The starting design is a nanobody (VHH) directed at the protein component of ribonuclease P from Alphaproteobacteria. It sits with its second binding loop, CDR2, against the target, supported by CDR1, CDR3 and part of the framework. All structures and changes in binding described here are computational predictions, not measurements.

Target sequence: MKSEQDESGFEELEFFLSKITKRSDYVKASRGRYIKTSSLFLQKVKRNDKKIPRYGVTASKKIGTAVERNRAKRRIRHAIKEVLPKYGKNGYDYVVLATIKTNKVSWKTVLNDLEKAFREIK

Starting binder sequence: EVQLQESGGGLVQAGGSLRLSCAASGSTISGYLAGWYRQAPGKQREVVAVINIYGATNYVDSVKGRFTISRDNAKNTVYLQMNSLKPEDTAVYYCNVRLGRYGRPLEWGKGTLVTVSS

In silico complex, binder last:
């Protein structure tokens, strides 16, 4: 049984969480603004609407196996739940790319890098 | 150390309007995600509206177009403008903010009762 703290800690964050579902929207984000950090890349692109921010997660094939890529994506999704609701702007799509370092650094580093990326991306 | 005080509730006829206020003391709340929540008798508390540090907002579907969340950082206050009220909106309304990186909400206050009569 999951603890009530874990579920209530993410309740309003899920309210802001909307996923990018189309491959073409991932491609558009890859051509937008970007920022590199030690453990991840963040991409940002403006949509033509004012709806809530959306997110996508990708992983470099260089990370390794599907298991390793899925672990890296899971670490990033957890970090997005903490960061996107605070710093996401309406009308924007955000894609976070896991790199070979995403699994090699601490969770605190992934979280700090993502927060810095959201604060600094132009 | 942040304390929140909800106010502005009351009895109103269907179709009417109310403005709820959430005044913060002890520290500023301008840098945090803020929200309004409600709990009807016998139901679980649900999120109604949220606003982030850059002014991005979202609403539960049942209130879209009728309710507007806003914040006045100079007054350290978050508002919920509630128009076209329906009996289904009857509930105790609470505000909260997420402090810190992990976003855990503050202890819930007493809230403010909104009763919408037909």
């Amino acid at each position: 049984m999951k603890s009530e703290q874990d579920e209530s800690g993410f309740e309003e964050l899920e309210f802001f969480l909307s996923k990018i579902t189309k491959r073409s929207d991932y491609v558009k984000a890859s051509r937008g603004r970007y920022i590199k950090t030690s453990s991840l890349f963040l991409q940002k692109v403006k949509r033509n609407d004012k709806k809530i921010p959306r997110y996508g997660v990708t992983a470099s094939k260089k990370i390794g196996t599907a298991v390793e890529r899925n672990r890296a994506k899971r670490r990033i999704r957890h970090a997005i739940k903490e960061v996107l609701p605070k710093y996401g702007k309406n009308g924007y799509d955000y894609v976070v790319l896991a790199t070979i370092k995403t699994n090699k650094v601490s969770w605190k580093t992934v979280l700090n890098d993502l927060e810095k990326a959201f604060r600094e991306i132009k | 150390e942040v304390q929140l005080q909800e106010s502005g509730g009351g009895l109103v006829q269907a179709g009417g309007s109310l403005r709820l206020s959430c005044a913060a003391s002890g520290s500023t709340i301008s840098g945090y995600l803020a929200g309004w929540y409600r709990q009807a008798p016998g139901k679980q508390r649900e999120v109604v509206a949220v606003i982030n540090i850059y002014g991005a907002t979202n609403y539960v579907d049942s209130v879209k177009g009728r309710f507007t969340i806003s914040r006045d950082n100079a007054k350290n206050t978050v508002y919920l403008q509630m128009n076209s009220l329906k009996p289904e909106d009857t509930a105790v309304y609470y505000c909260n903010v997420r402090l810190g990186r992990y976003g855990r909400p503050l202890e819930w206050g007493k809230g403010t009762l909104v009763t919408v009569s037909s």

Residues are numbered sequentially along each chain, not by an antibody scheme. The binder's Leu33, Val47, Val50 and Asn58 gather around Phe15 and Phe16 on a target helix. CDR2 also follows the target from Pro85 to Asn90, where a helix runs into a loop. In CDR3, Arg98 and Arg101 pair with the target's Glu12 and Glu115, respectively.

Each design makes one or more replacements in the baseline, the best binder up to that point, and is compared with it.

## Design 1: position 52

The replacement is asparagine 52 to threonine, in CDR2. The asparagine rests against the target's Phe16 and Lys86 and hydrogen bonds to its backbone at Pro85 and Gly88. Predicted binding is much weaker, and the baseline stays. No reliable pose emerges, but the shorter, branched threonine probably cannot reach the same backbone partners.

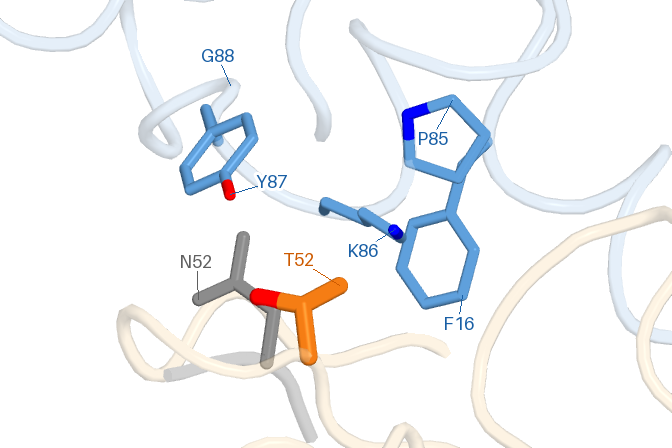
Asparagine 52 to threonine near target Phe16, Pro85 and Gly88, with the old side chain in gray, the new one in orange and target residues in blue. Dashes in these pictures mark polar contacts in a single prediction; some don't hold up in repeat predictions, and the text doesn't count them.

## Design 2: position 59

This design changes tyrosine 59 to phenylalanine, at a CDR2 position that only grazes the target's Phe15. Predicted binding is essentially unchanged, so the tyrosine remains. The new ring makes the same glancing contact, suggesting that the hydroxyl contributes little.

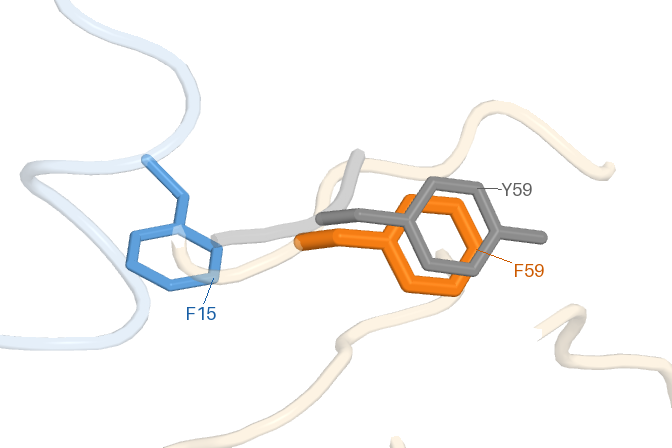
Tyrosine 59 to phenylalanine beside target Phe15.

## Design 3: position 52

Next comes asparagine 52 to methionine, at the residue bonded to the backbone of target Pro85 and Gly88. The modelled interaction gets far weaker, and asparagine is retained. The binder cannot be placed with confidence. Methionine has reach but lacks an amide, so the two replacements here suggest a need for both the right shape and hydrogen bonding.

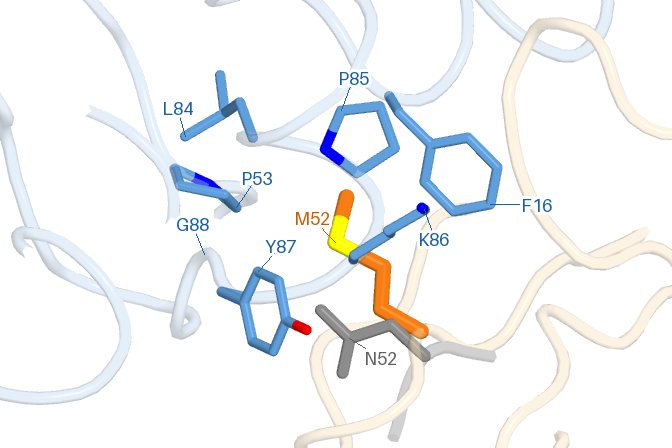
Asparagine 52 to methionine among target Phe16 and residues Leu84 to Gly88.

## Design 4: position 101

In CDR3, the replacement is arginine 101 to proline. The arginine lies against target Leu111, hydrogen bonds to Asn112 and forms a salt bridge with Glu115. Predicted affinity hardly moves, and the baseline stands. Proline only brushes the target's Glu82 and Glu115, while the binder's Asn52 loses contact with target Phe16. The salt bridge seems dispensable, perhaps because exposed charges interact almost as well with water.

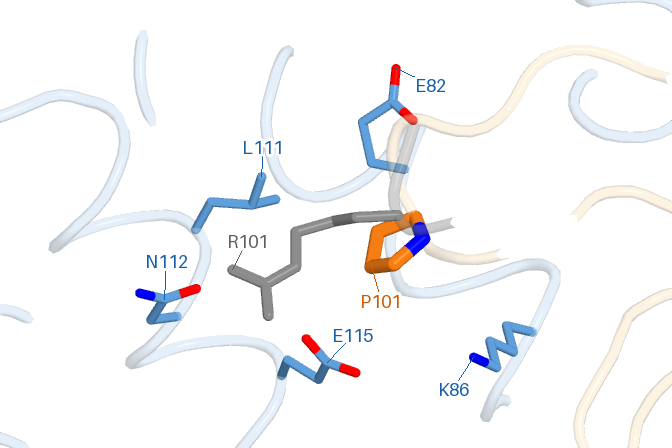
Arginine 101 to proline near target Glu82, Leu111, Asn112 and Glu115.

## Design 5: positions 33, 56 and 58

This design combines leucine 33 to proline, alanine 56 to proline and asparagine 58 to threonine. Leu33 touches target Phe16, Ala56 touches target Asn90, and Asn58 contacts target Phe15 and Ile52 while bonding to the Phe15 backbone. The set is predicted to diminish binding sharply and is dropped. With no dependable pose, the cause is uncertain: prolines may distort the loops, and threonine may miss the hydrogen bond.

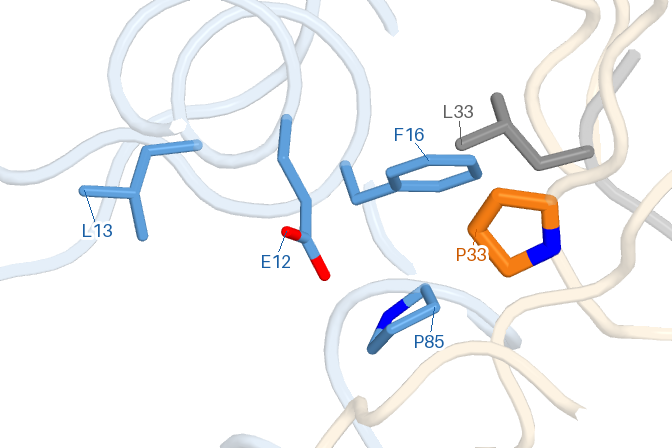
Leucine 33 to proline near target Leu13, Phe16 and Pro85.

## Design 6: position 101

Changing arginine 101 to lysine keeps a positive charge at the position facing target Leu111, Asn112 and Glu115. Predicted binding is about the same, and arginine stays. Lysine bonds to Asn112 but loses the other two contacts, and the binder's Asn52 again slips off target Phe16. As with proline, the salt bridge appears to matter little.

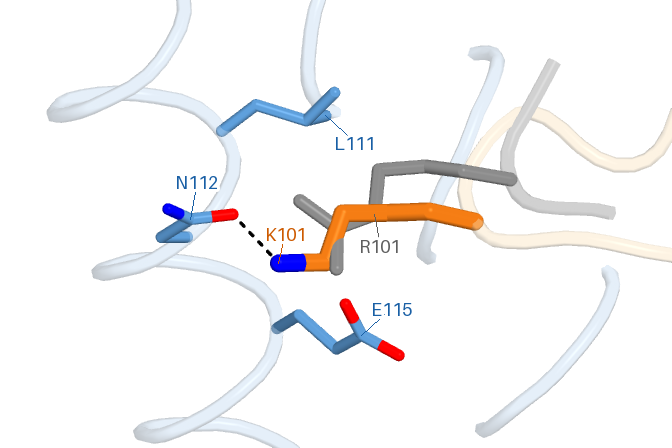
Arginine 101 to lysine facing target Leu111, Asn112 and Glu115.

## Design 7: positions 31, 33 and 56

The replacements are glycine 31 to phenylalanine, leucine 33 to serine and alanine 56 to glycine. Gly31 skims target Lys86, while Leu33 and Ala56 rest on target Phe16 and Asn90, respectively. Predicted affinity is much lower, and none is kept. The pose is too uncertain to interpret. Lost hydrophobic contact at 33, crowding at 31 or a looser CDR2 could each contribute.

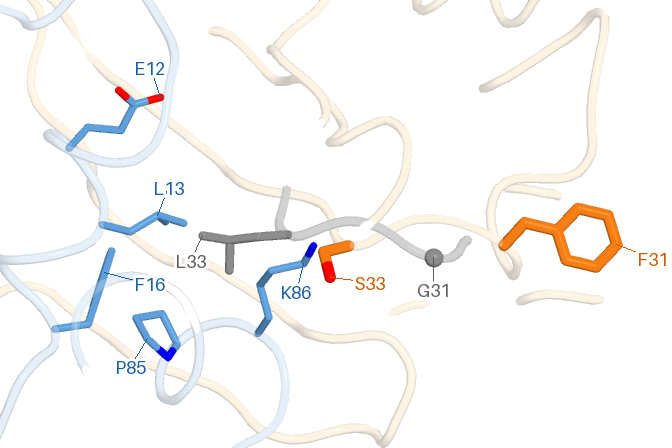
Leucine 33 to serine and glycine 31 to phenylalanine near target Phe16, Pro85 and Lys86.

## Design 8: position 34

Here the replacement is alanine 34 to methionine, at a CDR1 position with no consistent target contact. Predicted binding is stronger, and this design becomes the baseline. Methionine makes no consistent contact either, so the interface does not explain the gain. It may fill space within the nanobody and steady the loop.

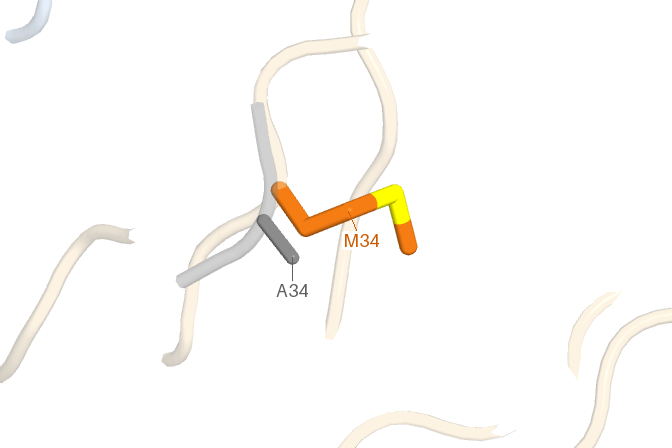
Alanine 34 to methionine, with no target residue close enough to be drawn.

## Design 9: positions 52, 57 and 98

This design joins asparagine 52 to methionine, threonine 57 to isoleucine and arginine 98 to lysine. Asn52 now bonds to the target backbone at Pro85, Lys86 and Gly88. Thr57 lightly touches target Phe16, Ile52 and Asn90, and Arg98 pairs with target Glu12 and leans on Leu13. Predicted binding is greatly reduced, so the baseline holds. No trustworthy pose is found. Methionine 52 had a similar effect alone and could account for this, leaving the other two unresolved.

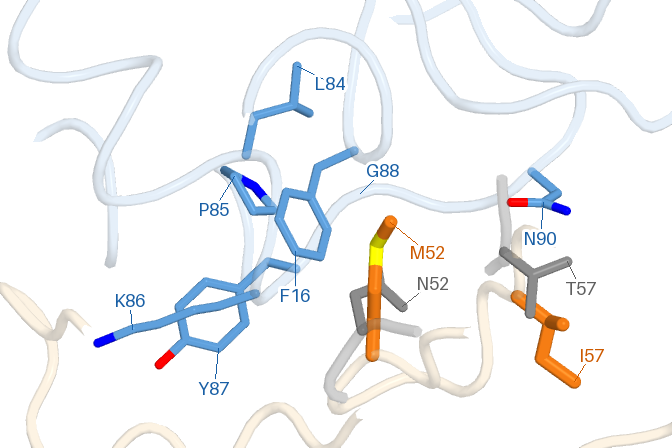
Asparagine 52 to methionine and threonine 57 to isoleucine near target Phe16, Pro85, Gly88 and Asn90.

## Design 10: position 56

The replacement alanine 56 to serine adds a hydroxyl where CDR2 rests on the target's Asn90. The modelled interaction gets stronger, and serine is carried forward. It keeps that contact and hydrogen bonds to the Asn90 backbone, while the binder's Thr57 gains a bond to Asn90 through its own backbone. A small polar side chain likely helps fasten the two loops together.

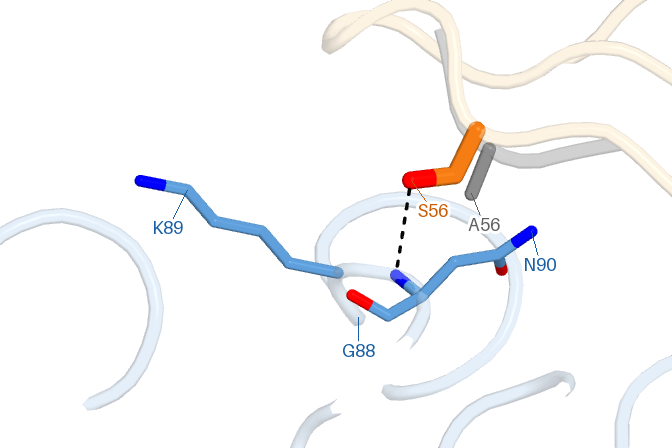
Alanine 56 to serine beside target Gly88, Lys89 and Asn90.

## Design 11: positions 54, 98 and 102

The replacements are tyrosine 54 to arginine, arginine 98 to leucine and tyrosine 102 to glycine. Tyr54 lies on target Tyr87 and Lys89, Arg98 meets target Glu12 and Leu13, and Tyr102 currently touches target Leu111. Predicted binding is roughly unchanged, and the set is not adopted.

In a shifted pose, Arg54 keeps the tyrosine's contacts and bonds to the backbone of target Phe118, but brings its positive charge close to Lys89. Leu98 rests on target Glu12, and Gly102 loses contact. The binder's Ile53 gains a backbone-to-backbone bond with target Lys86, while its Gly31 loses a bond to that residue. Gains and losses may cancel.

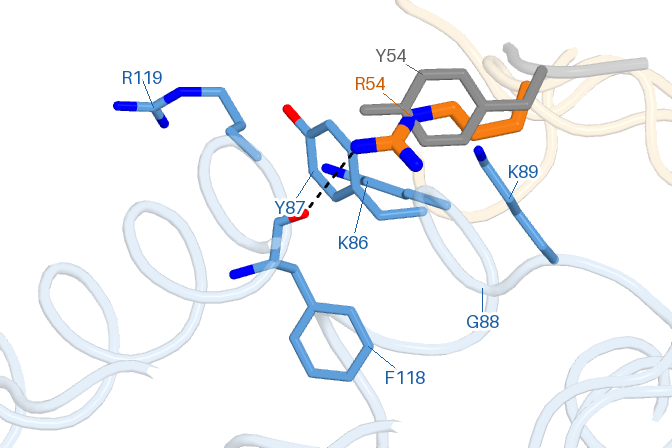
Tyrosine 54 to arginine near target Tyr87, Lys89 and Phe118.

## Design 12: position 106

This design changes leucine 106 to histidine, where CDR3 leans on the target's Glu12. Predicted affinity is similar, and leucine stays. Histidine leaves Glu12 and just reaches target Phe10, suggesting that the leucine contact is peripheral.

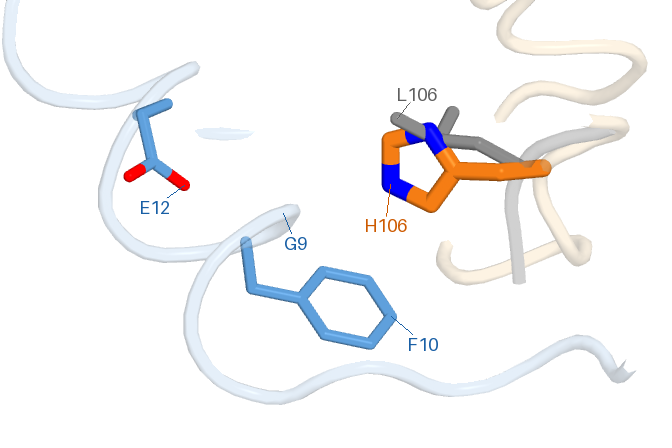
Leucine 106 to histidine near target Gly9, Phe10 and Glu12.

## Design 13: position 58

The replacement is asparagine 58 to leucine. The asparagine touches target Phe15 and Ile52 and hydrogen bonds to the Phe15 backbone. Predicted binding is far weaker, so the baseline is kept. Leucine, similar in size but nonpolar, loses that bond and sits against target Phe16 and Ile52. The binder's Val47 and Val50 also lose contact with Phe15. The amide probably holds this hydrophobic patch in register.

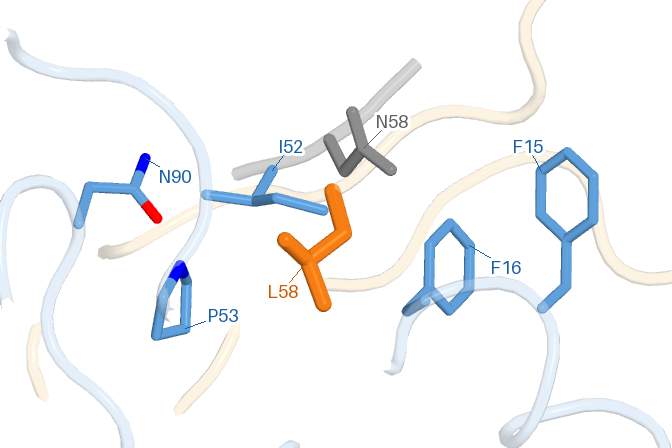
Asparagine 58 to leucine among target Phe15, Phe16 and Ile52.

## Design 14: positions 53 and 98

This design pairs isoleucine 53 to valine with arginine 98 to leucine. Ile53 lies against target Lys86 and Tyr87, and Arg98 forms a salt bridge with target Glu12 and touches Leu13. The pair is predicted to boost binding and enters the baseline.

The pose shifts, bringing the binder's Leu33 onto target Pro85. Val53 keeps both contacts and adds a backbone-to-backbone bond with Lys86, while Leu98 rests on Glu12 without a salt bridge. Smaller side chains may allow a closer fit, but neither replacement can be credited alone. The new bond also appeared in design 11, so it does not require valine.

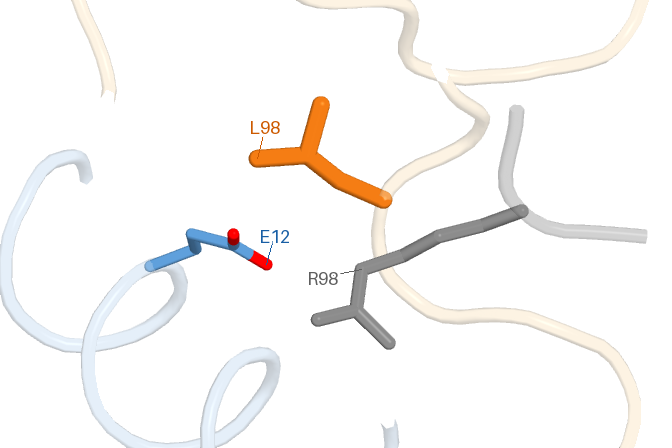
Arginine 98 to leucine beside target Glu12, with the old binder laid onto the new pose.

## Design 15: positions 56, 98 and 106

The replacements are serine 56 to glycine, leucine 98 to tryptophan and leucine 106 to isoleucine. Ser56 bonds to the backbone of target Asn90, Leu98 touches target Glu12, and Leu106 now grazes target Gln5. Predicted affinity is lower, and the set is discarded.

Gly56 loses its bond, Trp98 lies against target Gly9, Phe10 and Leu13, and Ile106 skims target Asp6 and Gly9. As the pose moves, the framework's Tyr37 loses a hydrogen bond to target Glu12, and its Val60 leaves target Phe15. The missing hydroxyl and the bulky tryptophan are both plausible causes.

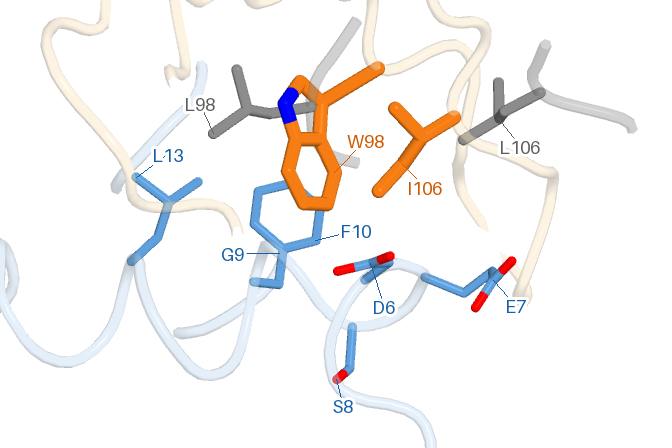
Leucine 98 to tryptophan and leucine 106 to isoleucine near target Asp6, Gly9, Phe10 and Leu13, with the old binder laid onto the new pose.

## Design 16: position 54

Here the replacement is tyrosine 54 to isoleucine, against target Tyr87 and Lys89. The modelled interaction is about as strong as before, leaving the baseline in place. Isoleucine keeps both contacts, so an aromatic ring seems unnecessary. Nearby, the binder's Ser56 gains a bond to the backbone of target Gly88, and Leu33 takes up a contact with target Phe16 as Asn58 loses one.

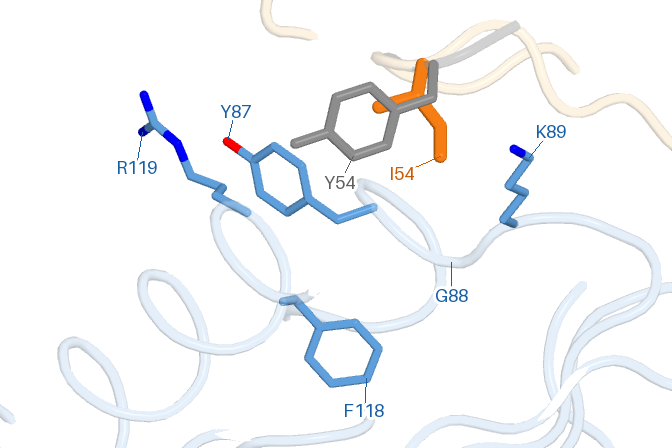
Tyrosine 54 to isoleucine beside target Tyr87, Gly88 and Lys89.

## Design 17: positions 57 and 105

This design combines threonine 57 to serine and proline 105 to valine. Thr57 bonds through its backbone to target Asn90, and Pro105 brushes target Gln5. Predicted binding shows no clear change, and neither is kept. The pose shifts and Val105 makes no lasting contact. Ser57 preserves the bond, probably because that bond does not use the side chain.

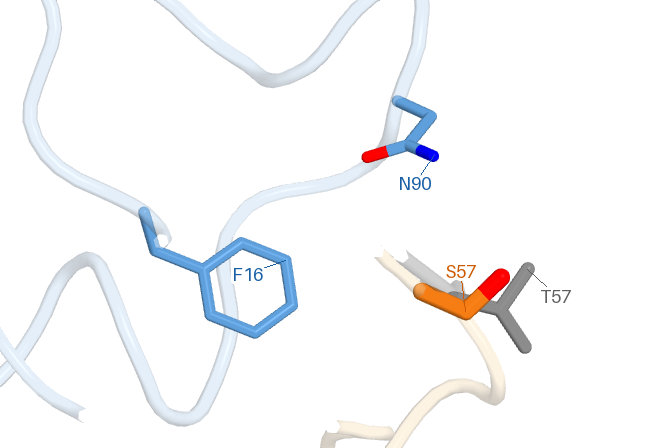
Threonine 57 to serine near target Phe16 and Asn90.

## Design 18: positions 33, 54 and 102

The replacements are leucine 33 to isoleucine, tyrosine 54 to isoleucine and tyrosine 102 to glycine. Leu33 touches target Pro85, Tyr54 touches target Tyr87 and Lys89, and Tyr102 now touches target Glu82. Predicted binding is improved, and all three join the baseline.

Ile33 spans the target's Phe16, Pro85 and Lys86, Ile54 keeps the tyrosine's contacts, and Gly102 makes no regular contact. The binder's Ser56 again bonds to the backbone of target Gly88. Because isoleucine 54 alone made little difference, the gain probably involves the other replacements. The broader fit of Ile33 is a plausible source, though it is not tested separately.

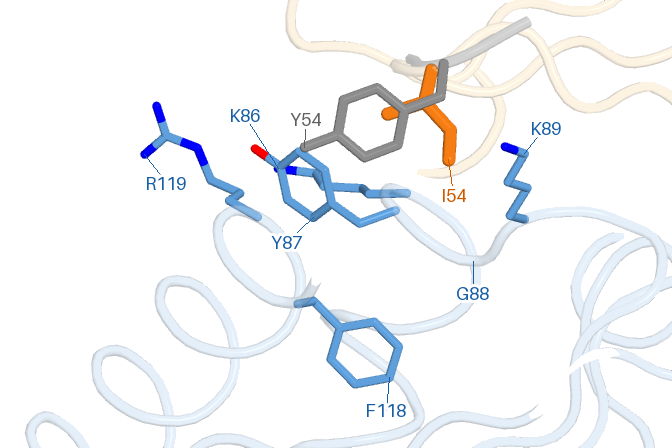
Tyrosine 54 to isoleucine near target Lys86, Tyr87 and Lys89.

## Design 19: positions 99, 100 and 103

In CDR3, the replacements are leucine 99 to alanine, glycine 100 to alanine and glycine 103 to leucine. Leu99 grazes target Leu13, and neither glycine has a consistent contact. Predicted affinity stays about level, and the baseline is retained.

Ala99 loses contact, Ala100 meets target Lys86, and Leu103 reaches target Leu13, Phe16 and Pro85. However, the pose shifts, and the binder's Asn52, Val60 and Leu98 leave target Phe16, Phe15 and Glu12, respectively. The new contacts seem to displace existing ones rather than add to them.

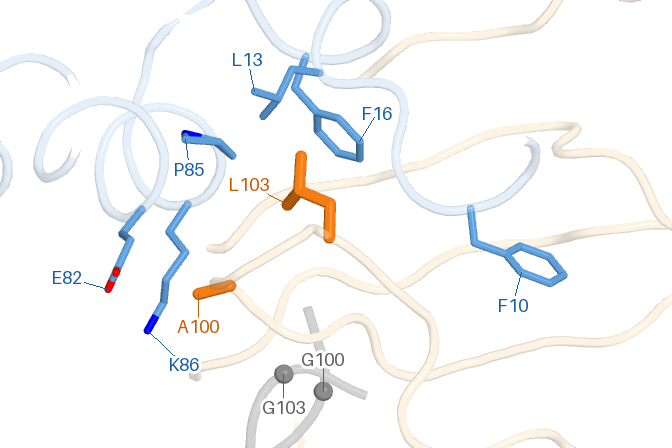
Glycine 103 to leucine and glycine 100 to alanine near target Leu13, Phe16, Pro85 and Lys86, with the old binder laid onto the new pose.

## What this target wants

Design 18 is the best overall, carrying Ile33, Met34, Val53, Ile54, Ser56, Leu98 and Gly102. Its predicted binding is much stronger than that of the starting design, and its interface is modelled with confidence.

Final binder sequence: EVQLQESGGGLVQAGGSLRLSCAASGSTISGYIMGWYRQAPGKQREVVAVINVIGSTNYVDSVKGRFTISRDNAKNTVYLQMNSLKPEDTAVYYCNVLLGRGGRPLEWGKGTLVTVSS

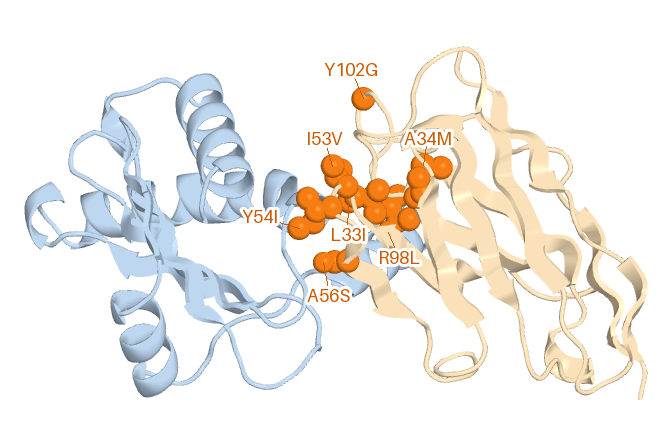
The whole final complex, with the target in pale blue, the binder in pale orange and side chains that differ from the start as orange spheres.

The predictions favor small polar side chains that hydrogen bond to the target's backbone. The binder's Asn52 engages Pro85, Lys86 and Gly88, its Ser56 engages Gly88 and Asn90, and its Asn58 engages Phe15. Backbone bonds from binder positions 53 and 57 complete this network.

Around it, the predictions favor compact hydrophobic residues. The binder's Ile33, Val47, Val50 and Val60 cover the patch formed by target Phe15, Phe16 and Pro85, while Val53 and Ile54 lie along target Lys86, Tyr87 and Lys89. Target Glu12 is met by the binder's Tyr37 and Leu98 with no salt bridge, and methionine at 34 appears to help indirectly.

Above all, the predictions argue against replacing Asn52 or Asn58. Proline or serine at 33, proline or glycine at 56 and tryptophan at 98 also warrant caution, although each appears only alongside other replacements. Much of CDR3 seems tolerant, and added contacts there offer little predicted benefit when they pull the binder off its existing ones.